Designing a minibinder against a cupin domain-containing protein

The target is a cupin domain-containing protein from Burkholderiales.

Target sequence: MKGHFIAFSHYLERTAQPVGQPAIWRKLDVEAALTAQPLSSQRLTRAMALTRSDESEAFALNGSISLIVQALGPGERGRMHSHSFWHLYFVLKGQGASLIGGERITWSDGDSFYVPAWVEHDLQNLSDTQDAIVYSVQNLPEQASNGSLMRKEPGGGYVHIASDLAEDVAADVPKG

Starting binder sequence: SKKELLETAKEIFKTLKNQKKEMINSPITVFSIEEQVKVFKGFKALMKYMRDNNISAELFLKTRALARELKKVILDQIL

All structures and outcomes here are computed predictions, untested by experiment.

Is the candidate with leucine 61 to threonine and leucine 75 to methionine predicted to bind more strongly than the starting binder?

Prediction: No, it appears comparable. Met75 rests against the target's Leu165 as leucine did, suggesting that either hydrophobic side chain serves. The smaller Thr61 only grazes the target's Val173. The starting binder remains the template, the best design so far, on which each candidate is built.

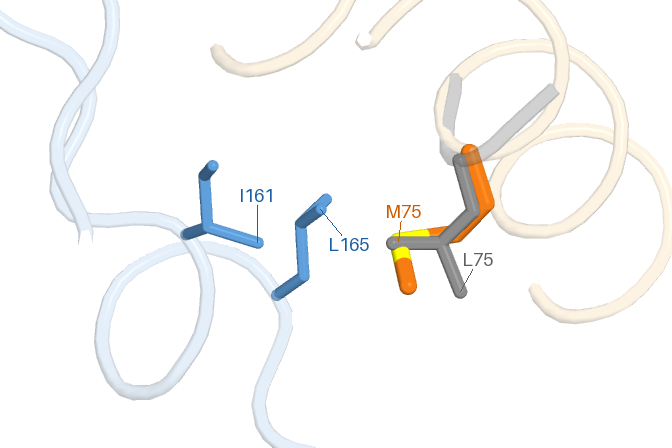
Leucine 75 to methionine, with the old side chain gray, the new one orange, and the target's Ile161 and Leu165 blue. These views use one predicted model apiece and draw its polar contacts as dashes; a bond that most other predictions lack is treated as absent in the text.

How would lysine 41 to arginine with isoleucine 55 to valine change engagement with the target?

Prediction: Modelled engagement weakens. Arg41 keeps the salt bridge to the target's Asp164 but loses lysine's packing against it, while position 55 stays marginal. The binder's Lys71 also loses its salt bridge to the target's Glu167, which may contribute.

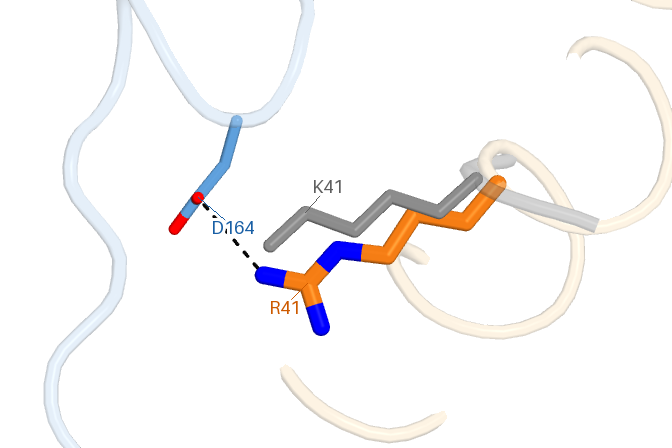
Lysine 41 to arginine, beside the target's Asp164.

Could you tell me whether isoleucine 33 to leucine with isoleucine 55 to tyrosine loses or gains predicted affinity?

Prediction: It loses affinity. Leu33 retains the backbone hydrogen bond to the target's Glu153, but its packing shifts from there to Arg151. Tyr55 gains no real contact despite its size. Isoleucine's branching may fit position 33 better.

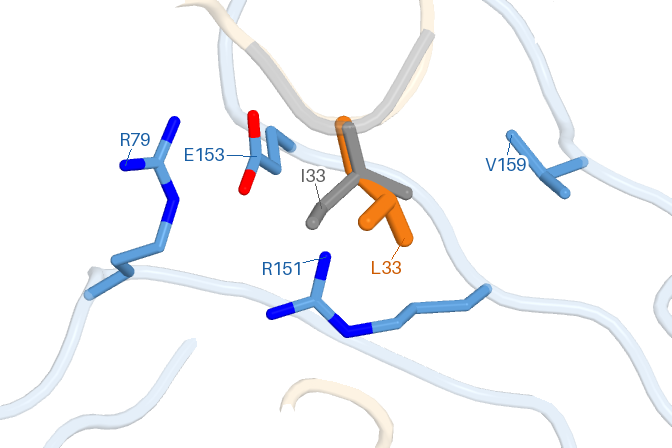
Isoleucine 33 to leucine, among the target's Arg79, Arg151, Glu153 and Val159.

Should I prioritize lysine 44 to tyrosine with valine 73 to phenylalanine?

Prediction: Yes, computed binding rises, and this candidate becomes the template. Lys44 touched the target's Ala166 and hydrogen-bonded to its backbone. Tyr44 instead hydrogen-bonds to Glu167 and lies against Glu167, Asp168 and Ala170 in the target's tail. Phe73 gives up valine's contact with the target's Gln42 and finds no stable partner, so tyrosine's broad, polar-tipped ring is the likelier cause, though neither mutation is tested alone.

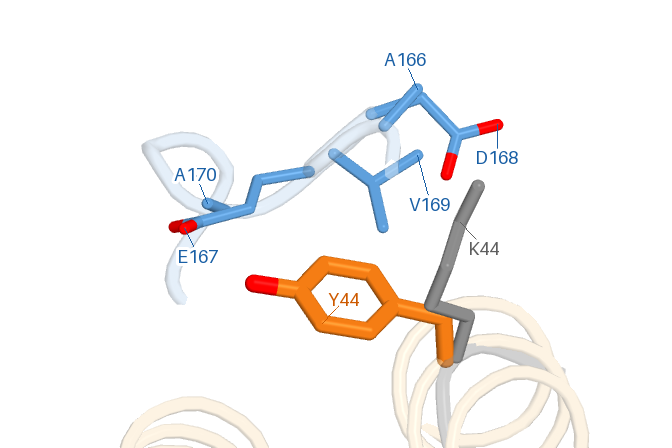
Lysine 44 to tyrosine, along the target's Ala166 through Ala170.

Is proline 27 to alanine with serine 32 to glycine expected to gain or lose affinity?

Prediction: It is likely to lose affinity. Before and after, position 27 has no lasting contact and position 32 only brushes the target's Arg79 and Glu153. These contacts explain little, but both mutations could loosen the binder's loop.

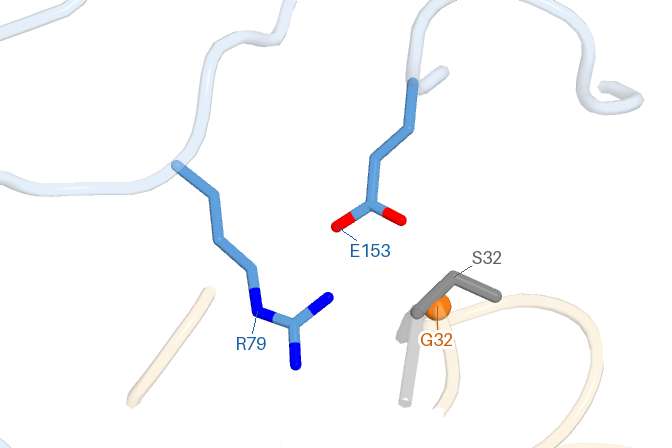
Serine 32 to glycine, near the target's Arg79 and Glu153.

Is the candidate with glutamate 34 to glutamine and arginine 68 to methionine predicted to bind more strongly?

Prediction: No, it appears to bind more weakly. Gln34 preserves the hydrogen bond to the target's Gly157 backbone but loses contact with Val159. Uncharged Met68 cannot replace arginine's salt bridge to the target's Glu167, plausibly the greater cost.

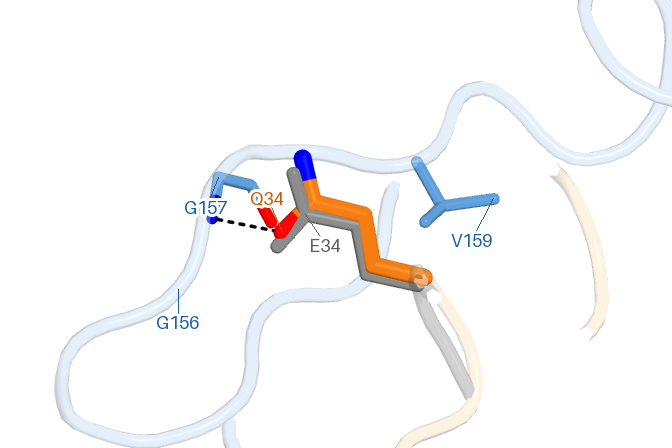
Glutamate 34 to glutamine, beside the target's Gly156, Gly157 and Val159.

How would glutamate 34 to methionine with leucine 75 to lysine change engagement?

Prediction: It weakens in the model. Met34 still touches the target's Gly157 and Val159 but forfeits the hydrogen bond to Gly157. Lys75 still meets the target's Leu165, though a charge probably suits that hydrophobic neighbor poorly.

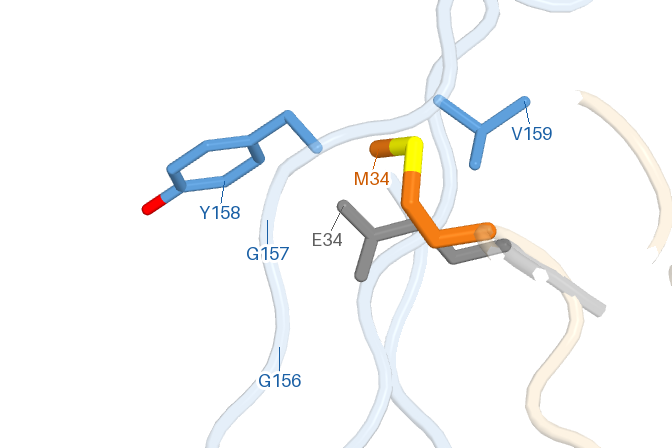
Glutamate 34 to methionine, along the target's Gly156 through Val159.

Does tyrosine 44 to lysine with phenylalanine 60 to tryptophan lose or gain predicted affinity?

Prediction: It loses affinity. Lys44 returns to the target's Ala166, surrendering tyrosine's wider coverage of the tail. The bulkier Trp60 holds the target's Val173 and Pro174 but trades Ala170 and Asp172 for Ala171. Either mutation could be responsible.

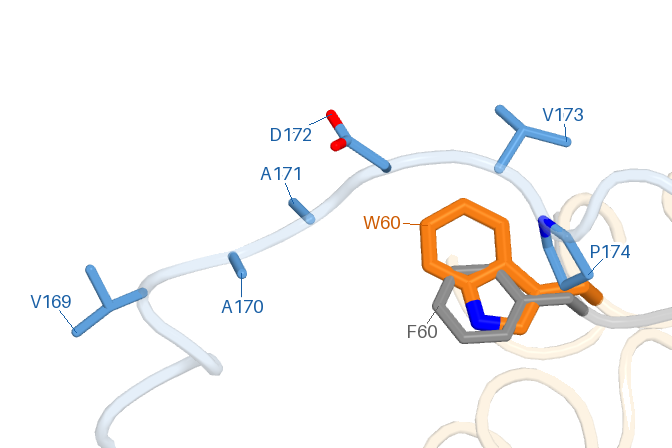
Phenylalanine 60 to tryptophan, along the target's Val169 through Pro174.

Should I prioritize phenylalanine 31 to leucine with isoleucine 78 to valine?

Prediction: No, expected binding falls. Leu31 keeps the backbone hydrogen bond to the target's Arg79. Val78 stays against the target's Ile161, adds Phe85, and swaps packing on Arg151 for a backbone hydrogen bond. Both side chains shrink, but the contacts offer no clear explanation.

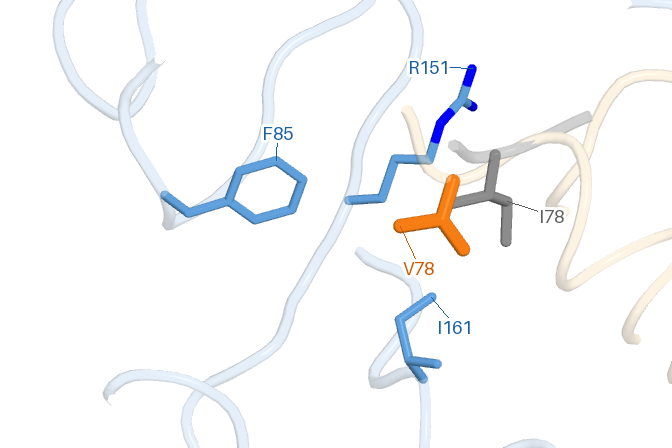
Isoleucine 78 to valine, among the target's Phe85, Arg151 and Ile161.

Is glutamine 36 to glutamate with arginine 51 to glutamine expected to gain or lose affinity?

Prediction: A loss is likely. Glu36 turns a faint contact with the target's Arg79 into a salt bridge, but the binder's Ile28 and Ile33 lose their contacts with that arginine. Gln51 exchanges the salt bridge to the target's Asp172 for hydrogen bonds to the Ala170 and Asp172 backbone. The new bonds apparently fail to repay the losses.

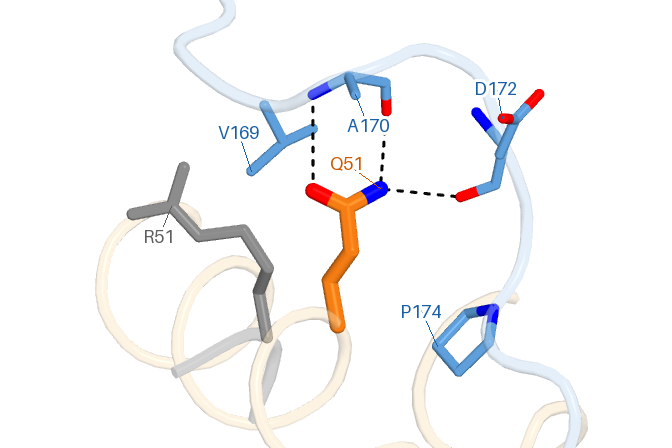
Arginine 51 to glutamine, near the target's Val169, Ala170, Asp172 and Pro174.

Is the candidate with phenylalanine 60 to tyrosine and isoleucine 74 to leucine predicted to bind more strongly?

Prediction: No, it appears weaker. Tyr60 keeps the target's Val173 and Pro174 but loses Ala170 and Asp172, while Leu74 scarcely reaches the target's Leu165, which isoleucine sat against. Even an added hydroxyl or a shifted branch may disturb the fit.

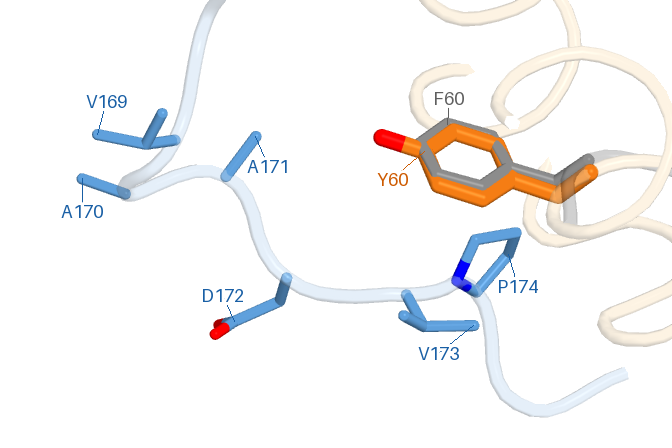
Phenylalanine 60 to tyrosine, along the target's Val169 through Pro174.

How would serine 32 to phenylalanine with phenylalanine 60 to leucine change engagement?

Prediction: Computed engagement weakens. Phe32 settles against the target's Glu153, Gly155 and Gly156, where serine did little. Leu60, however, retains only the target's Pro174, and the lost coverage of the tail may outweigh that gain.

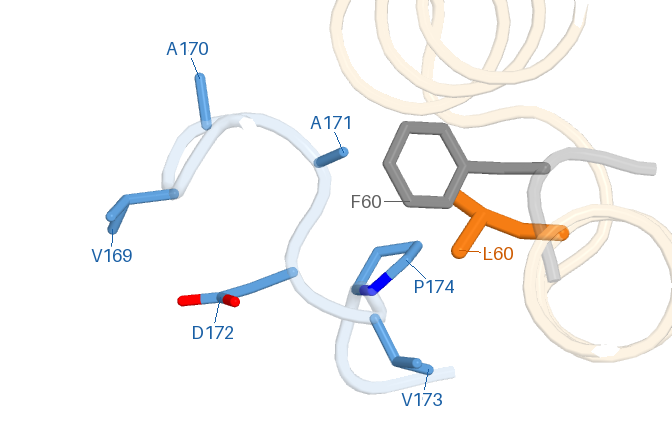
Phenylalanine 60 to leucine, along the target's Val169 through Pro174.

Could you tell me whether glutamate 7 to lysine with glutamate 34 to asparagine loses or gains predicted affinity?

Prediction: It gains affinity, and both mutations join the template. The shorter Asn34 keeps the hydrogen bond and packing at the target's Gly157 while letting go of Val159. Position 7 has no stable contact either way. Elsewhere, the binder's Tyr44 and Met47 pick up the target's Val169. A more positive binder may suit the target's acidic tail, but the mutations' contributions cannot be separated.

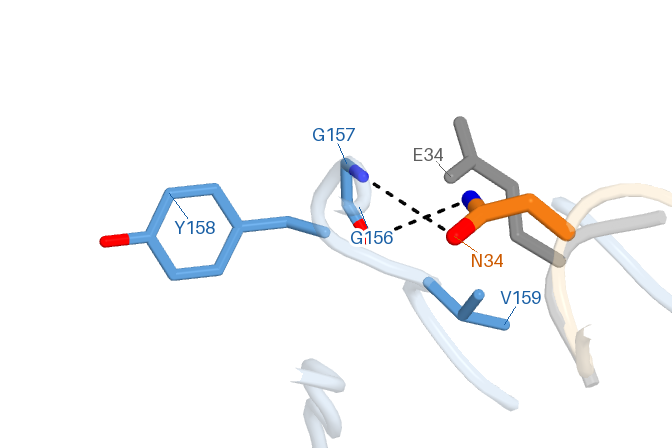
Glutamate 34 to asparagine, along the target's Gly156 through Val159.

Should I prioritize tyrosine 44 to arginine with isoleucine 78 to tryptophan?

Prediction: No, modelled binding falls sharply. Arg44 bonds to the target's backbone at Ser163 and Ala166, abandoning Glu167, Val169 and Ala170, and the binder's Arg51 loses its salt bridge to the target's Asp172. Trp78 trades the target's Phe85 for Val159. Extra positive charge seems no substitute for the tyrosine ring, and tryptophan may be too bulky.

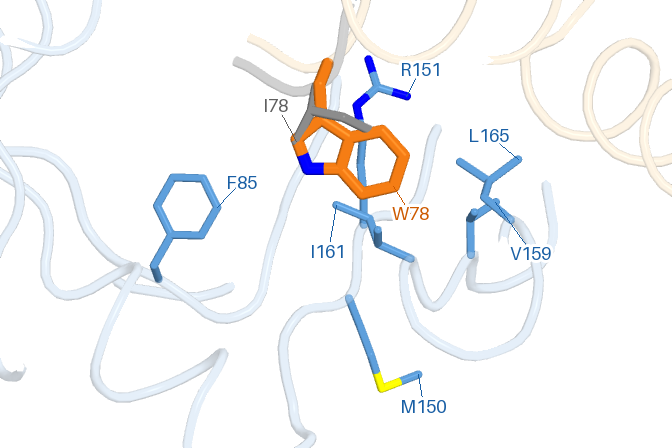
Isoleucine 78 to tryptophan, among the target's Phe85, Arg151, Val159 and Ile161.

Is serine 26 to tryptophan with arginine 68 to lysine expected to gain or lose affinity?

Prediction: A large loss is likely. Lys68 preserves the salt bridge to the target's Glu167. Trp26 loses serine's backbone hydrogen bond to the target's Arg43 without finding another partner, and the binder's nearby Ile28 lets go of the target's Arg43 and Arg79. This suggests that the large ring displaces the loop.

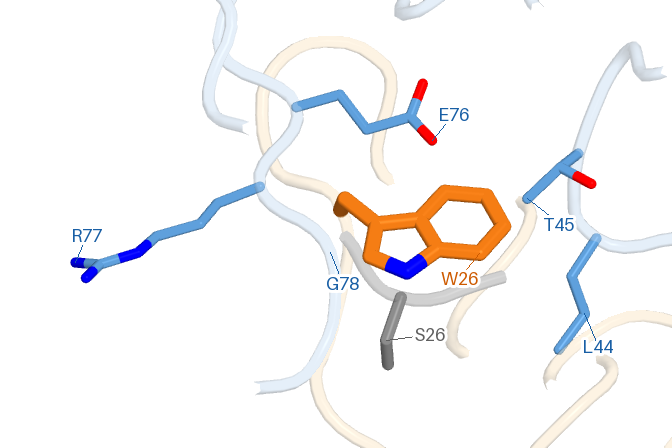
Serine 26 to tryptophan, with the old binder laid onto the new pose, near the target's Leu44, Thr45 and Glu76 through Gly78.

The best design carries glutamate 7 to lysine, glutamate 34 to asparagine, lysine 44 to tyrosine and valine 73 to phenylalanine. It is predicted to bind far better than the starting binder, with a confidently modelled interface in which Phe73 now touches the target's Leu44.

Final binder sequence: SKKELLKTAKEIFKTLKNQKKEMINSPITVFSINEQVKVFKGFYALMKYMRDNNISAELFLKTRALARELKKFILDQIL

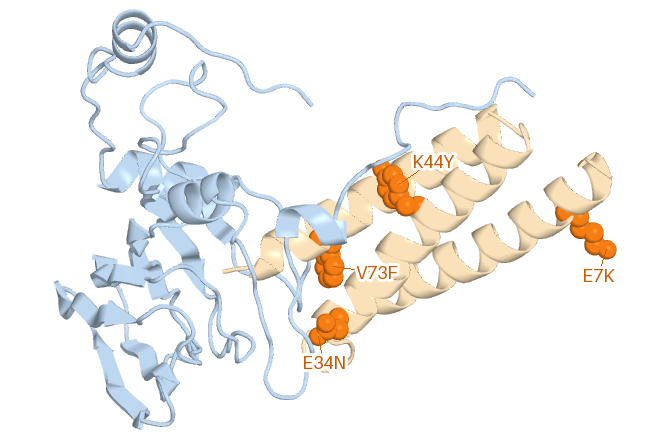
The whole final complex, with the target pale blue, the binder pale orange, and side chains that differ from the start as orange spheres.

What does this target want from a binder?

The predictions favor broad coverage of its acidic tail, although paired mutations leave each position's role an inference. The binder's Tyr44 and Phe60 lay aromatic rings along that tail, while its positive Lys41, Arg51, Arg68 and Lys71 pair with the target's Asp164, Asp172 and Glu167. Hydrophobic binder residues Phe40, Ile74 and Leu75 surround the target's Leu165, and methionine appears tolerated at 75.

Elsewhere, the predictions favor a medium-sized, branched Ile78 against the target's Phe85, Arg151 and Ile161, Ile33 against its Glu153, and a short, polar Asn34 at its Gly157. They also favor leaving the binder's loop from Ser26 to Ser32 intact, since its backbone bonds to the target's Arg43 and Arg79. On the binder, they argue against adding bulk or flexibility to that loop, replacing Tyr44 or Phe60, removing the charge at 51 or 68, introducing one at 75, and resizing Ile78.